Designing a nanobody against a bacterial gamma-glutamylcyclotransferase

This site on a gamma-glutamylcyclotransferase from Pseudomonadota posed a mixed chemical problem. Its strands and loops placed positively charged lysines and arginines among aromatic and aliphatic side chains, so a binder had to cover greasy surface without stranding charges away from water. All structures and binding effects described here were computed rather than measured.

Target sequence: MNSLFVYGTLAPGERNAHIMDGMTGTWQKASVRGKKFIKGWGRSKLAPGFFPDPNGDLVKGLIFRSNDLPAHWQRLDDFEGADYQRVEIEAILDTGELITTFIYRAVPRT

Starting nanobody: QVQLQESGGGLVQAGGSLRLSCTASGRTSSISNTGWFRQAPGKEREFVATVVWNVDITDYADSVKGRFTISRDNAKNTVYLQMNSLKPEDTAVYYCAARRLLSTTSWEAEIYWGQGTQVTVSS

In silico complex, binder last:
């Protein structure tokens, strides 16, 4: 699977968009079901996060598709750090079509 | 909008404990996270602890780690700050804060503040 749903700072024009540098691909509008939130406090910058919930709100974002992603997953995982986990999720295209893609979700607490 | 009401402050001896409560009302469904800040006389307001509203992600200022615990009761729209092993330097007005997301298409947010509750730790 060579796609990633992005809902935060990795998106084009956002503060960490440069982390996606070195990959050639396409961006497509989509949505996922769950809860978005801002992690952290007292900062001047956003620290966005997401928890999946099949009964949750639609959270808008972009799917990045690239054959370069397999060479970069470890680097992206390291960038997101221990608070986030790469998992599969169903995304909803503007057409209503469902596709499976990767997303970085917040790690659940035990 | 969002209204926040703190309670639980007071006077306590060093080494003692207090539990602060903050109850949210209004447009609470779009709250992203809540937290506690404090302001001692002559000092700037400083971060104490935060918890993400519908999930158990927390963070703490270094000065309170291991002594303070933030938690929430979703059924009551209430966030708690359990303060243990209190020290005179914890003396401050403690403010509850909530960050509410304004849009499903951006990360723009508003911050709402309670009126504060006094915590005084005597030596």
């Amino acid at each position: 699977m060579n796609s990633l749903f992005v809902y935060g700072t990795l998106a084009p024009g956002e503060r960490n968009a440069h982390i996606m540098d070195g990959m050639t691909g396409t961006w497509q509008k989509a949505s996922v079901r769950g809860k978005k939130f801002i992690k952290g406090w007292g900062r001047s910058k956003l620290a966005p996060g997401f928890f999946p919930d099949p009964n949750g709100d639609l959270v808008k974002g972009l799917i990045f598709r690239s054959n370069d992603l397999p060479a970069h997953w470890q680097r992206l995982d390291d960038f997101e750090g221990a608070d986030y986990q790469r998992v599969e999720i169903e995304a909803i295209l503007d057409t209503g079509e469902l596709i499976t893609t990767f997303i970085y979700r917040a790690v659940p607490r035990t | 909008q969002v209204q926040l009401q703190e309670s639980g402050g007071g006077l306590v001896q060093a080494g003692g404990s207090l539990r602060l409560s903050c109850t949210a009302s209004g447009r609470t469904s779009s709250i992203s996270n809540t937290g506690w800040f404090r302001q001692a006389p002559g000092k700037e307001r400083e971060f104490v602890a935060t918890v993400v509203w519908n999930v158990d992600i927390t963070d703490y200022a270094d000065s309170v780690k291991g002594r303070f615990t933030i938690s929430r009761d979703n059924a009551k729209n209430t966030v708690y700050l359990q303060m243990n092993s209190l020290k005179p330097e914890d003396t401050a007005v403690y403010y509850c804060a909530a960050r509410r997301l304004l849009s499903t298409t951006s990360w723009e947010a508003e911050i709402y503040w309670g009126q504060g509750t006094q915590v005084t730790v005597s030596s």

Residues are numbered sequentially along each chain, not by an antibody scheme. All edits were to the binder, each variant being built on the running best and compared with it. The starting nanobody could not be placed reliably on the target.

Ser32Thr + Thr104Arg was predicted to weaken binding. The edits added a methyl branch in CDR1 and a positive charge in CDR3. That charge might have been unwelcome at so basic a site, but neither design had a trustworthy pose to explain the result.

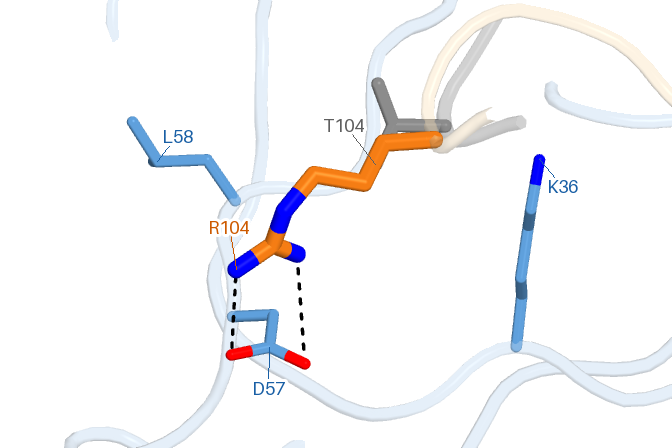
Thr104Arg near target Lys36, Asp57 and Leu58, with the old side chain gray, the new one orange and target residues blue. Throughout, dashed lines are the polar contacts of just the one model drawn; the text goes by what most predictions agree on, which may be fewer bonds.

Ile57Tyr + Arg99Ile was predicted to strengthen binding and became the running best. A defined interface emerged. In CDR2, Tyr57 lay against target Phe37, Lys39, Phe51 and Arg109 and hydrogen-bonded to Lys39, making use of tyrosine's mixed aromatic and polar character. In CDR3, Ile99 met target Ile38 and Trp41, greasy neighbors that plausibly suited it better than arginine. Neither edit could be credited alone.

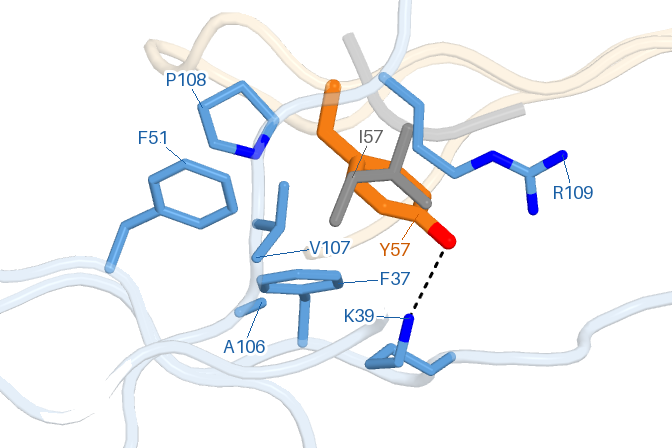
Ile57Tyr among target Phe37, Lys39, Phe51 and Arg109.

With Trp53Gln + Asp59Tyr, binding was predicted to weaken, and the pose became uncertain. Of these CDR2 residues, Trp53 had only grazed target Lys35, whereas Asp59 had formed salt bridges with target Arg43 and Arg109. Losing that negative charge was the likelier cost.

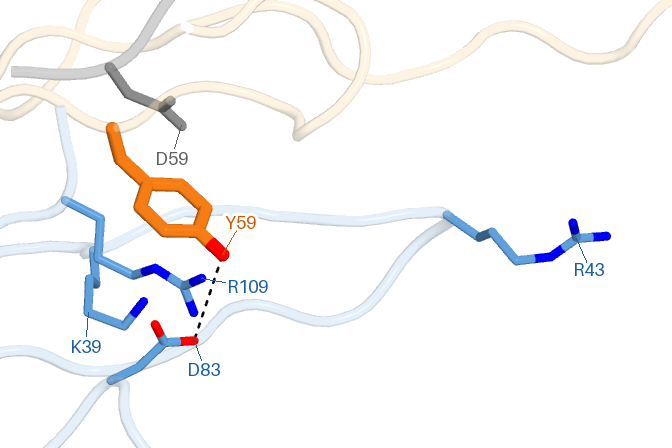
Asp59Tyr beside target Lys39, Arg43 and Arg109.

Asn33Glu + Thr105Asp was also predicted to weaken binding, leaving no dependable pose. In CDR1, Asn33 had hydrogen-bonded to the backbone of target Ile38 and rested against target Trp41, while Thr105 in CDR3 had touched target Lys60. Glutamate is longer than asparagine, charged and unable to donate a hydrogen bond, so it may have fitted poorly.

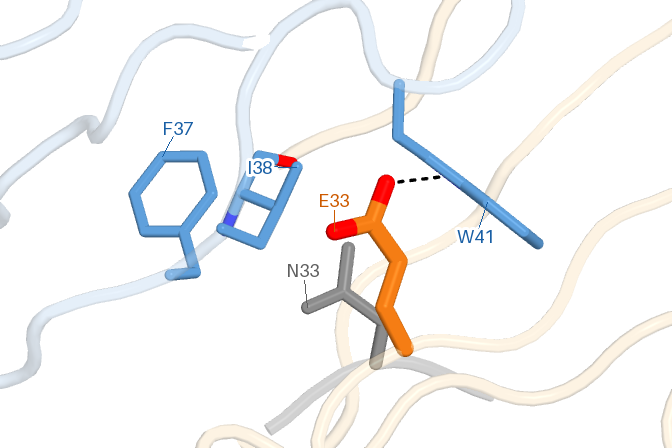
Asn33Glu near target Phe37, Ile38 and Trp41.

Ser32Lys was predicted to leave binding about the same and was not kept. The serine had touched target Phe37, but the lysine found no lasting partner. Elsewhere, binder Thr50 and Asn54 gained hydrogen bonds to target Trp41 and the Lys36 backbone, while losses included the salt bridge from binder Asp59 to target Arg43. These shifts may have cancelled out.

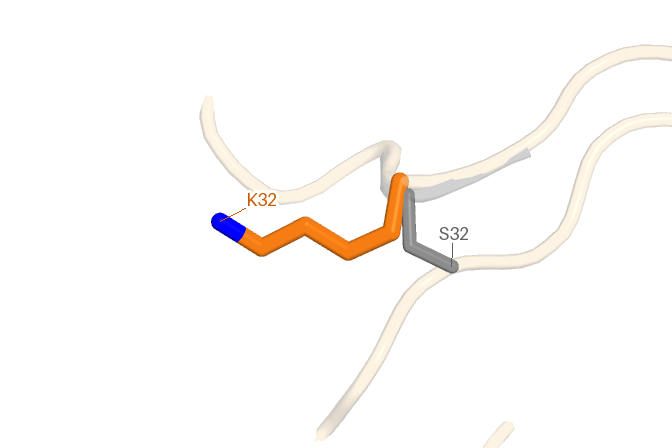
Ser32Lys, with the old binder laid onto the new pose and no target residue close enough to draw.

Gly35Phe + Asp56Asn was predicted to weaken binding greatly, and no clear pose remained. Gly35 in CDR1 had just reached target Trp41, and Asp56 in CDR2 had skimmed target Phe51, Pro108 and Arg109. A ring replacing glycine might have crowded the tryptophan, though losing an acid near arginine could also have mattered.

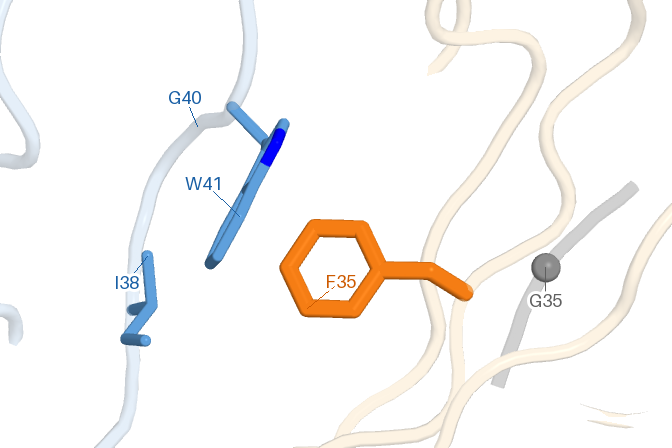
Gly35Phe beside target Ile38, Gly40 and Trp41.

For Asn33Phe + Ile99Trp, the prediction was again much weaker binding, without a reliable pose. Both original residues had contacted target Ile38 and Trp41. The new rings probably overfilled that shared space, and phenylalanine could not reproduce the asparagine's hydrogen bond.

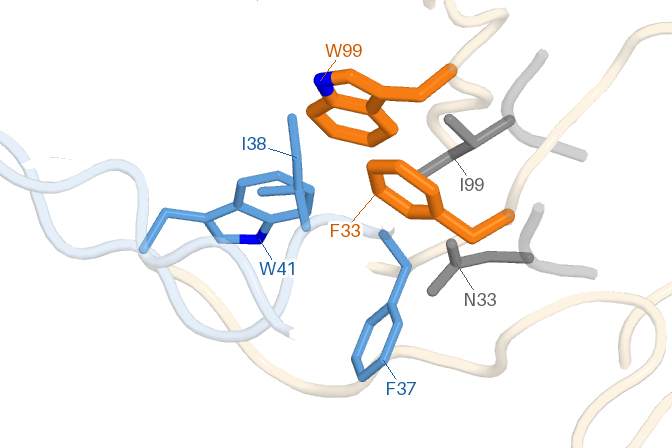
Asn33Phe and Ile99Trp around target Phe37, Ile38 and Trp41.

Thr104Ser made little difference to predicted binding and was set aside. The threonine had brushed target Lys36, Leu58, Val59 and Lys60. The serine formed a backbone-to-backbone hydrogen bond with Lys60, while binder Val55 lost contact with target Lys35. The missing methyl group seemed dispensable.

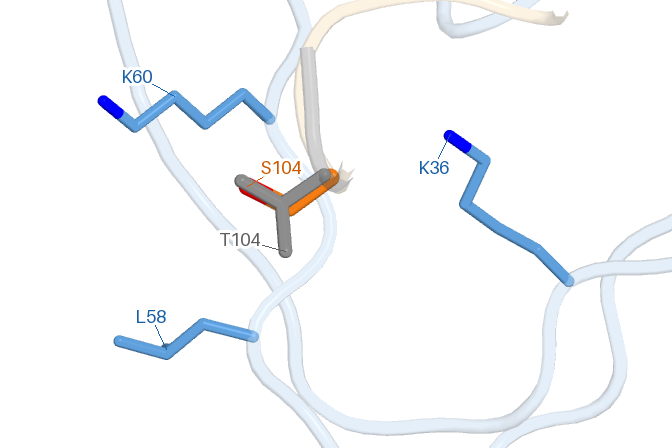
Thr104Ser near target Lys36, Leu58 and Lys60.

Ser106Glu was predicted to weaken binding. The backbone of this CDR3 serine had hydrogen-bonded to target Lys36, and the variant could not be placed with confidence. An acid near a lysine looks attractive, and glutamate retains the same backbone atoms, so the contacts did not explain the loss.

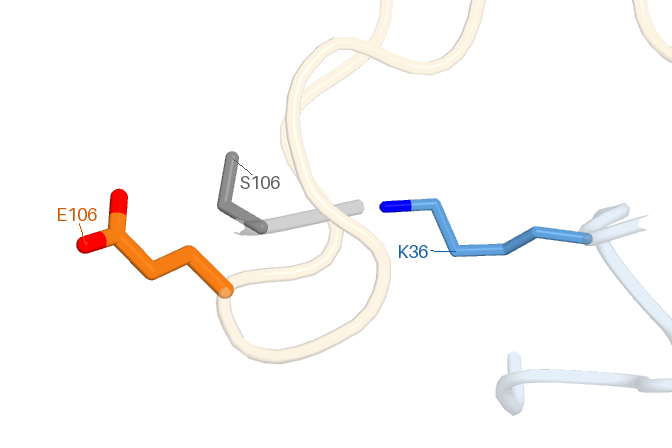
Ser106Glu near target Lys36, with the variant laid onto the earlier design's pose.

Asn33Tyr + Ala98Thr was likewise predicted to weaken binding and left the pose in doubt. Ala98 in CDR3 had made only slight contact with target Trp41. Every replacement for Asn33 had now fared worse, suggesting that its small amide suited the backbone of target Ile38, although none was tested alone.

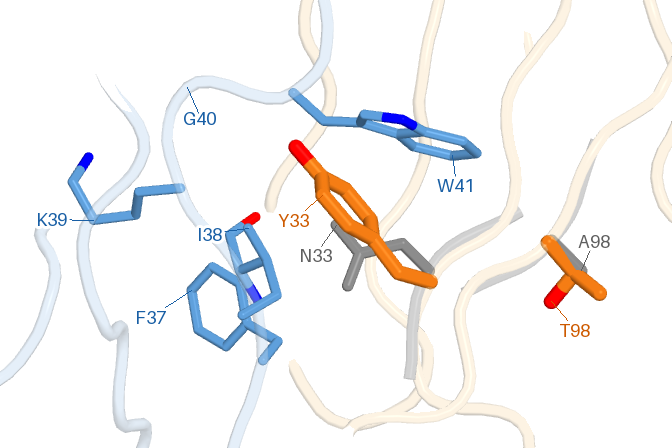
Asn33Tyr and Ala98Thr near target Phe37, Ile38 and Trp41, with the variant laid onto the earlier design's pose.

Val52Trp was predicted to weaken binding sharply. This CDR2 valine had nestled against target Lys35 and Phe37, and no convincing pose survived its replacement. The space was probably too tight for an indole ring.

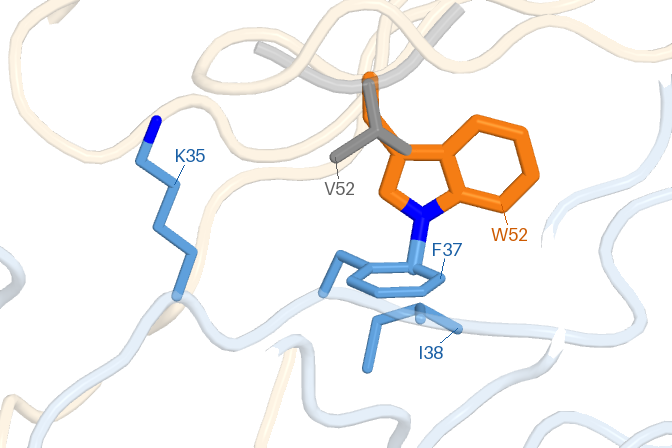
Val52Trp beside target Lys35, Phe37 and Ile38.

Ser32Tyr, too, was predicted to weaken binding greatly, and its pose was unresolved. Lysine had been tolerated here without engaging the target, so length alone was not the obstacle. A rigid ring may have been less able to bend away from target Phe37, which the serine had touched.

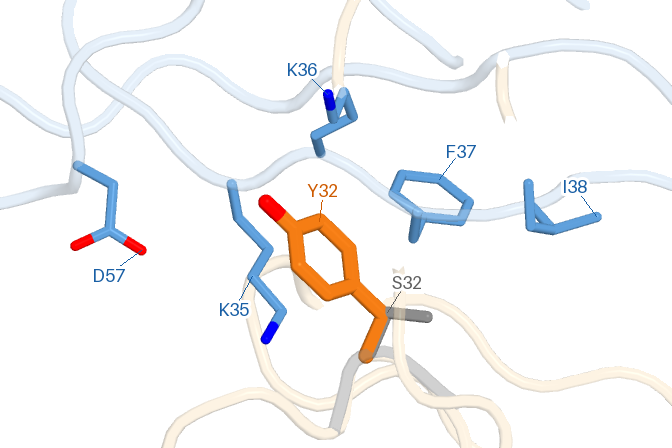
Ser32Tyr near target Lys35, Lys36, Phe37 and Ile38, with the variant laid onto the earlier design's pose.

Leu101Phe + Thr105Asp was predicted to strengthen binding greatly, and both CDR3 edits entered the running best. Phe101 kept the leucine's contacts with target Lys36 and Ile38 and also reached target Phe37. Asp105 stayed against target Lys60 and added a salt bridge to it. Binder Tyr57 meanwhile traded its hydrogen bond to target Lys39 for a backbone one with target Arg109. Both edits made chemical sense, but their shares were unknown. The result did cast further suspicion on Asn33Glu, the earlier partner of Thr105Asp.

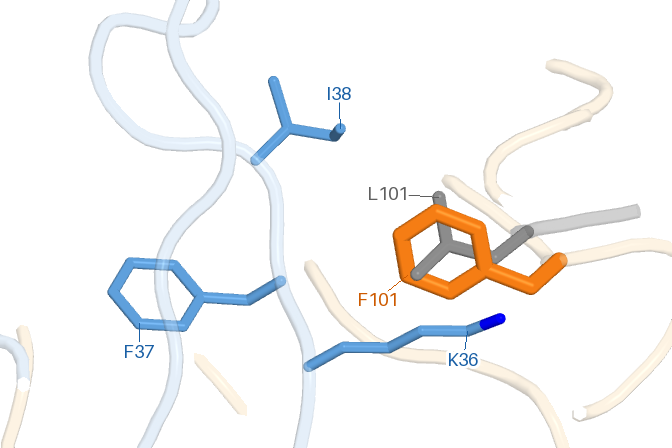
Leu101Phe against target Lys36, Phe37 and Ile38.

Trp53Tyr + Tyr57Val was predicted to weaken binding. Tyr53 sat more closely against target Lys35 than the tryptophan had. Val57, however, touched only target Phe51 and Pro108, giving up the tyrosine's contact with target Phe37 and its hydrogen bonds to target Arg109. Binder Thr58 and Asp59 also lost their bonds to that arginine, suggesting that Tyr57 helped hold this stretch of CDR2 in place.

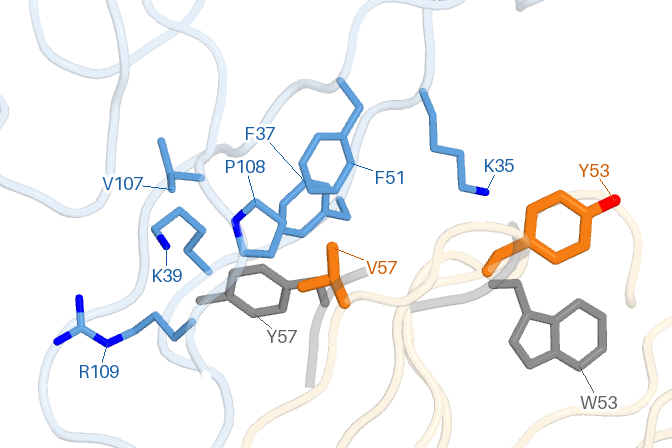
Tyr57Val and Trp53Tyr with target Lys35, Phe37, Phe51, Pro108 and Arg109.

Ala109Val was predicted to strengthen binding and was carried forward. This CDR3 alanine had lacked a steady partner, whereas valine reached target Ile38, so a little extra hydrocarbon apparently filled a gap. Nearby contacts shifted as well: binder Asn33 settled against target Ile38 and binder Val55 against target Phe37, while binder Ser32 drew away from the latter.

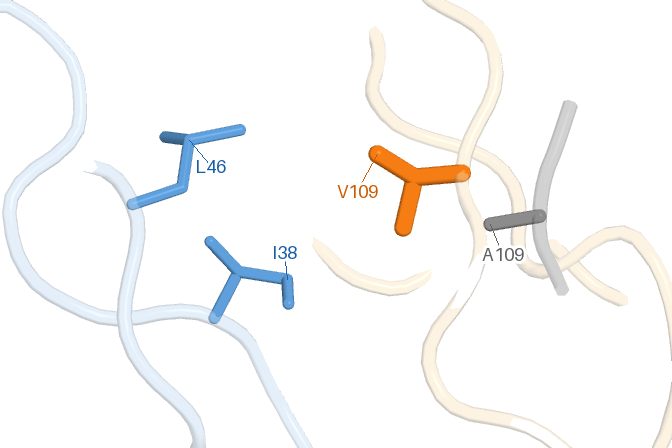
Ala109Val beside target Ile38 and Leu46.

Thr34Val + Thr104Ser left predicted binding essentially unchanged and was not adopted. In CDR1, Val34 grazed target Trp41 just as the threonine had. Ser104 preserved the backbone hydrogen bond that Thr104 by then made with target Lys36, an interaction that does not require a particular side chain.

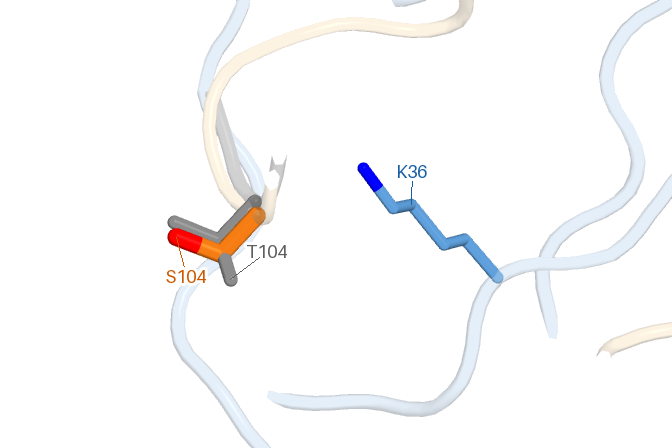
Thr104Ser beside target Lys36.

The best design overall carried Ile57Tyr + Arg99Ile + Leu101Phe + Thr105Asp + Ala109Val. It had a confidently modelled interface and was predicted to bind far more strongly than the starting nanobody.

Final nanobody: QVQLQESGGGLVQAGGSLRLSCTASGRTSSISNTGWFRQAPGKEREFVATVVWNVDYTDYADSVKGRFTISRDNAKNTVYLQMNSLKPEDTAVYYCAAIRFLSTDSWEVEIYWGQGTQVTVSS

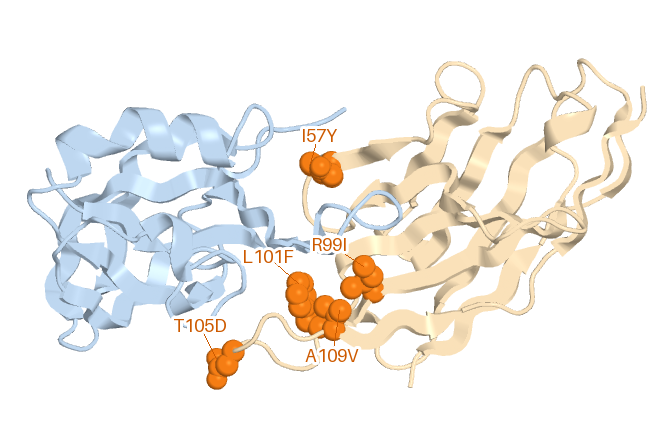
The final complex, with the target pale blue, the binder pale orange and side chains that differ from the start shown as orange spheres.

The predictions favored a fitted hydrophobic center over target Phe37, Ile38 and Trp41. On the binder, that meant compact aliphatic side chains at 52, 99 and 109, an aromatic ring at 101, and a small amide at 33 to hydrogen-bond with the target backbone. Tyrosine at binder 57 linked this greasy surface to target Lys39 and Arg109. Around the center, the models favored acids with well-placed partners: binder Asp59 facing target Arg43 and Arg109, and binder Asp105 facing target Lys60. The CDR3 backbone engaged target Lys36, with serine or threonine serving equally at binder 104.

The predictions argued most directly against large rings at binder 32 and 52 and glutamate at 106. Paired edits also cautioned against rings at 33, 35 and 99, and against removing binder Tyr57 or Asp59. Added bulk and negative charge appeared to help only where the target offered room and a suitable partner.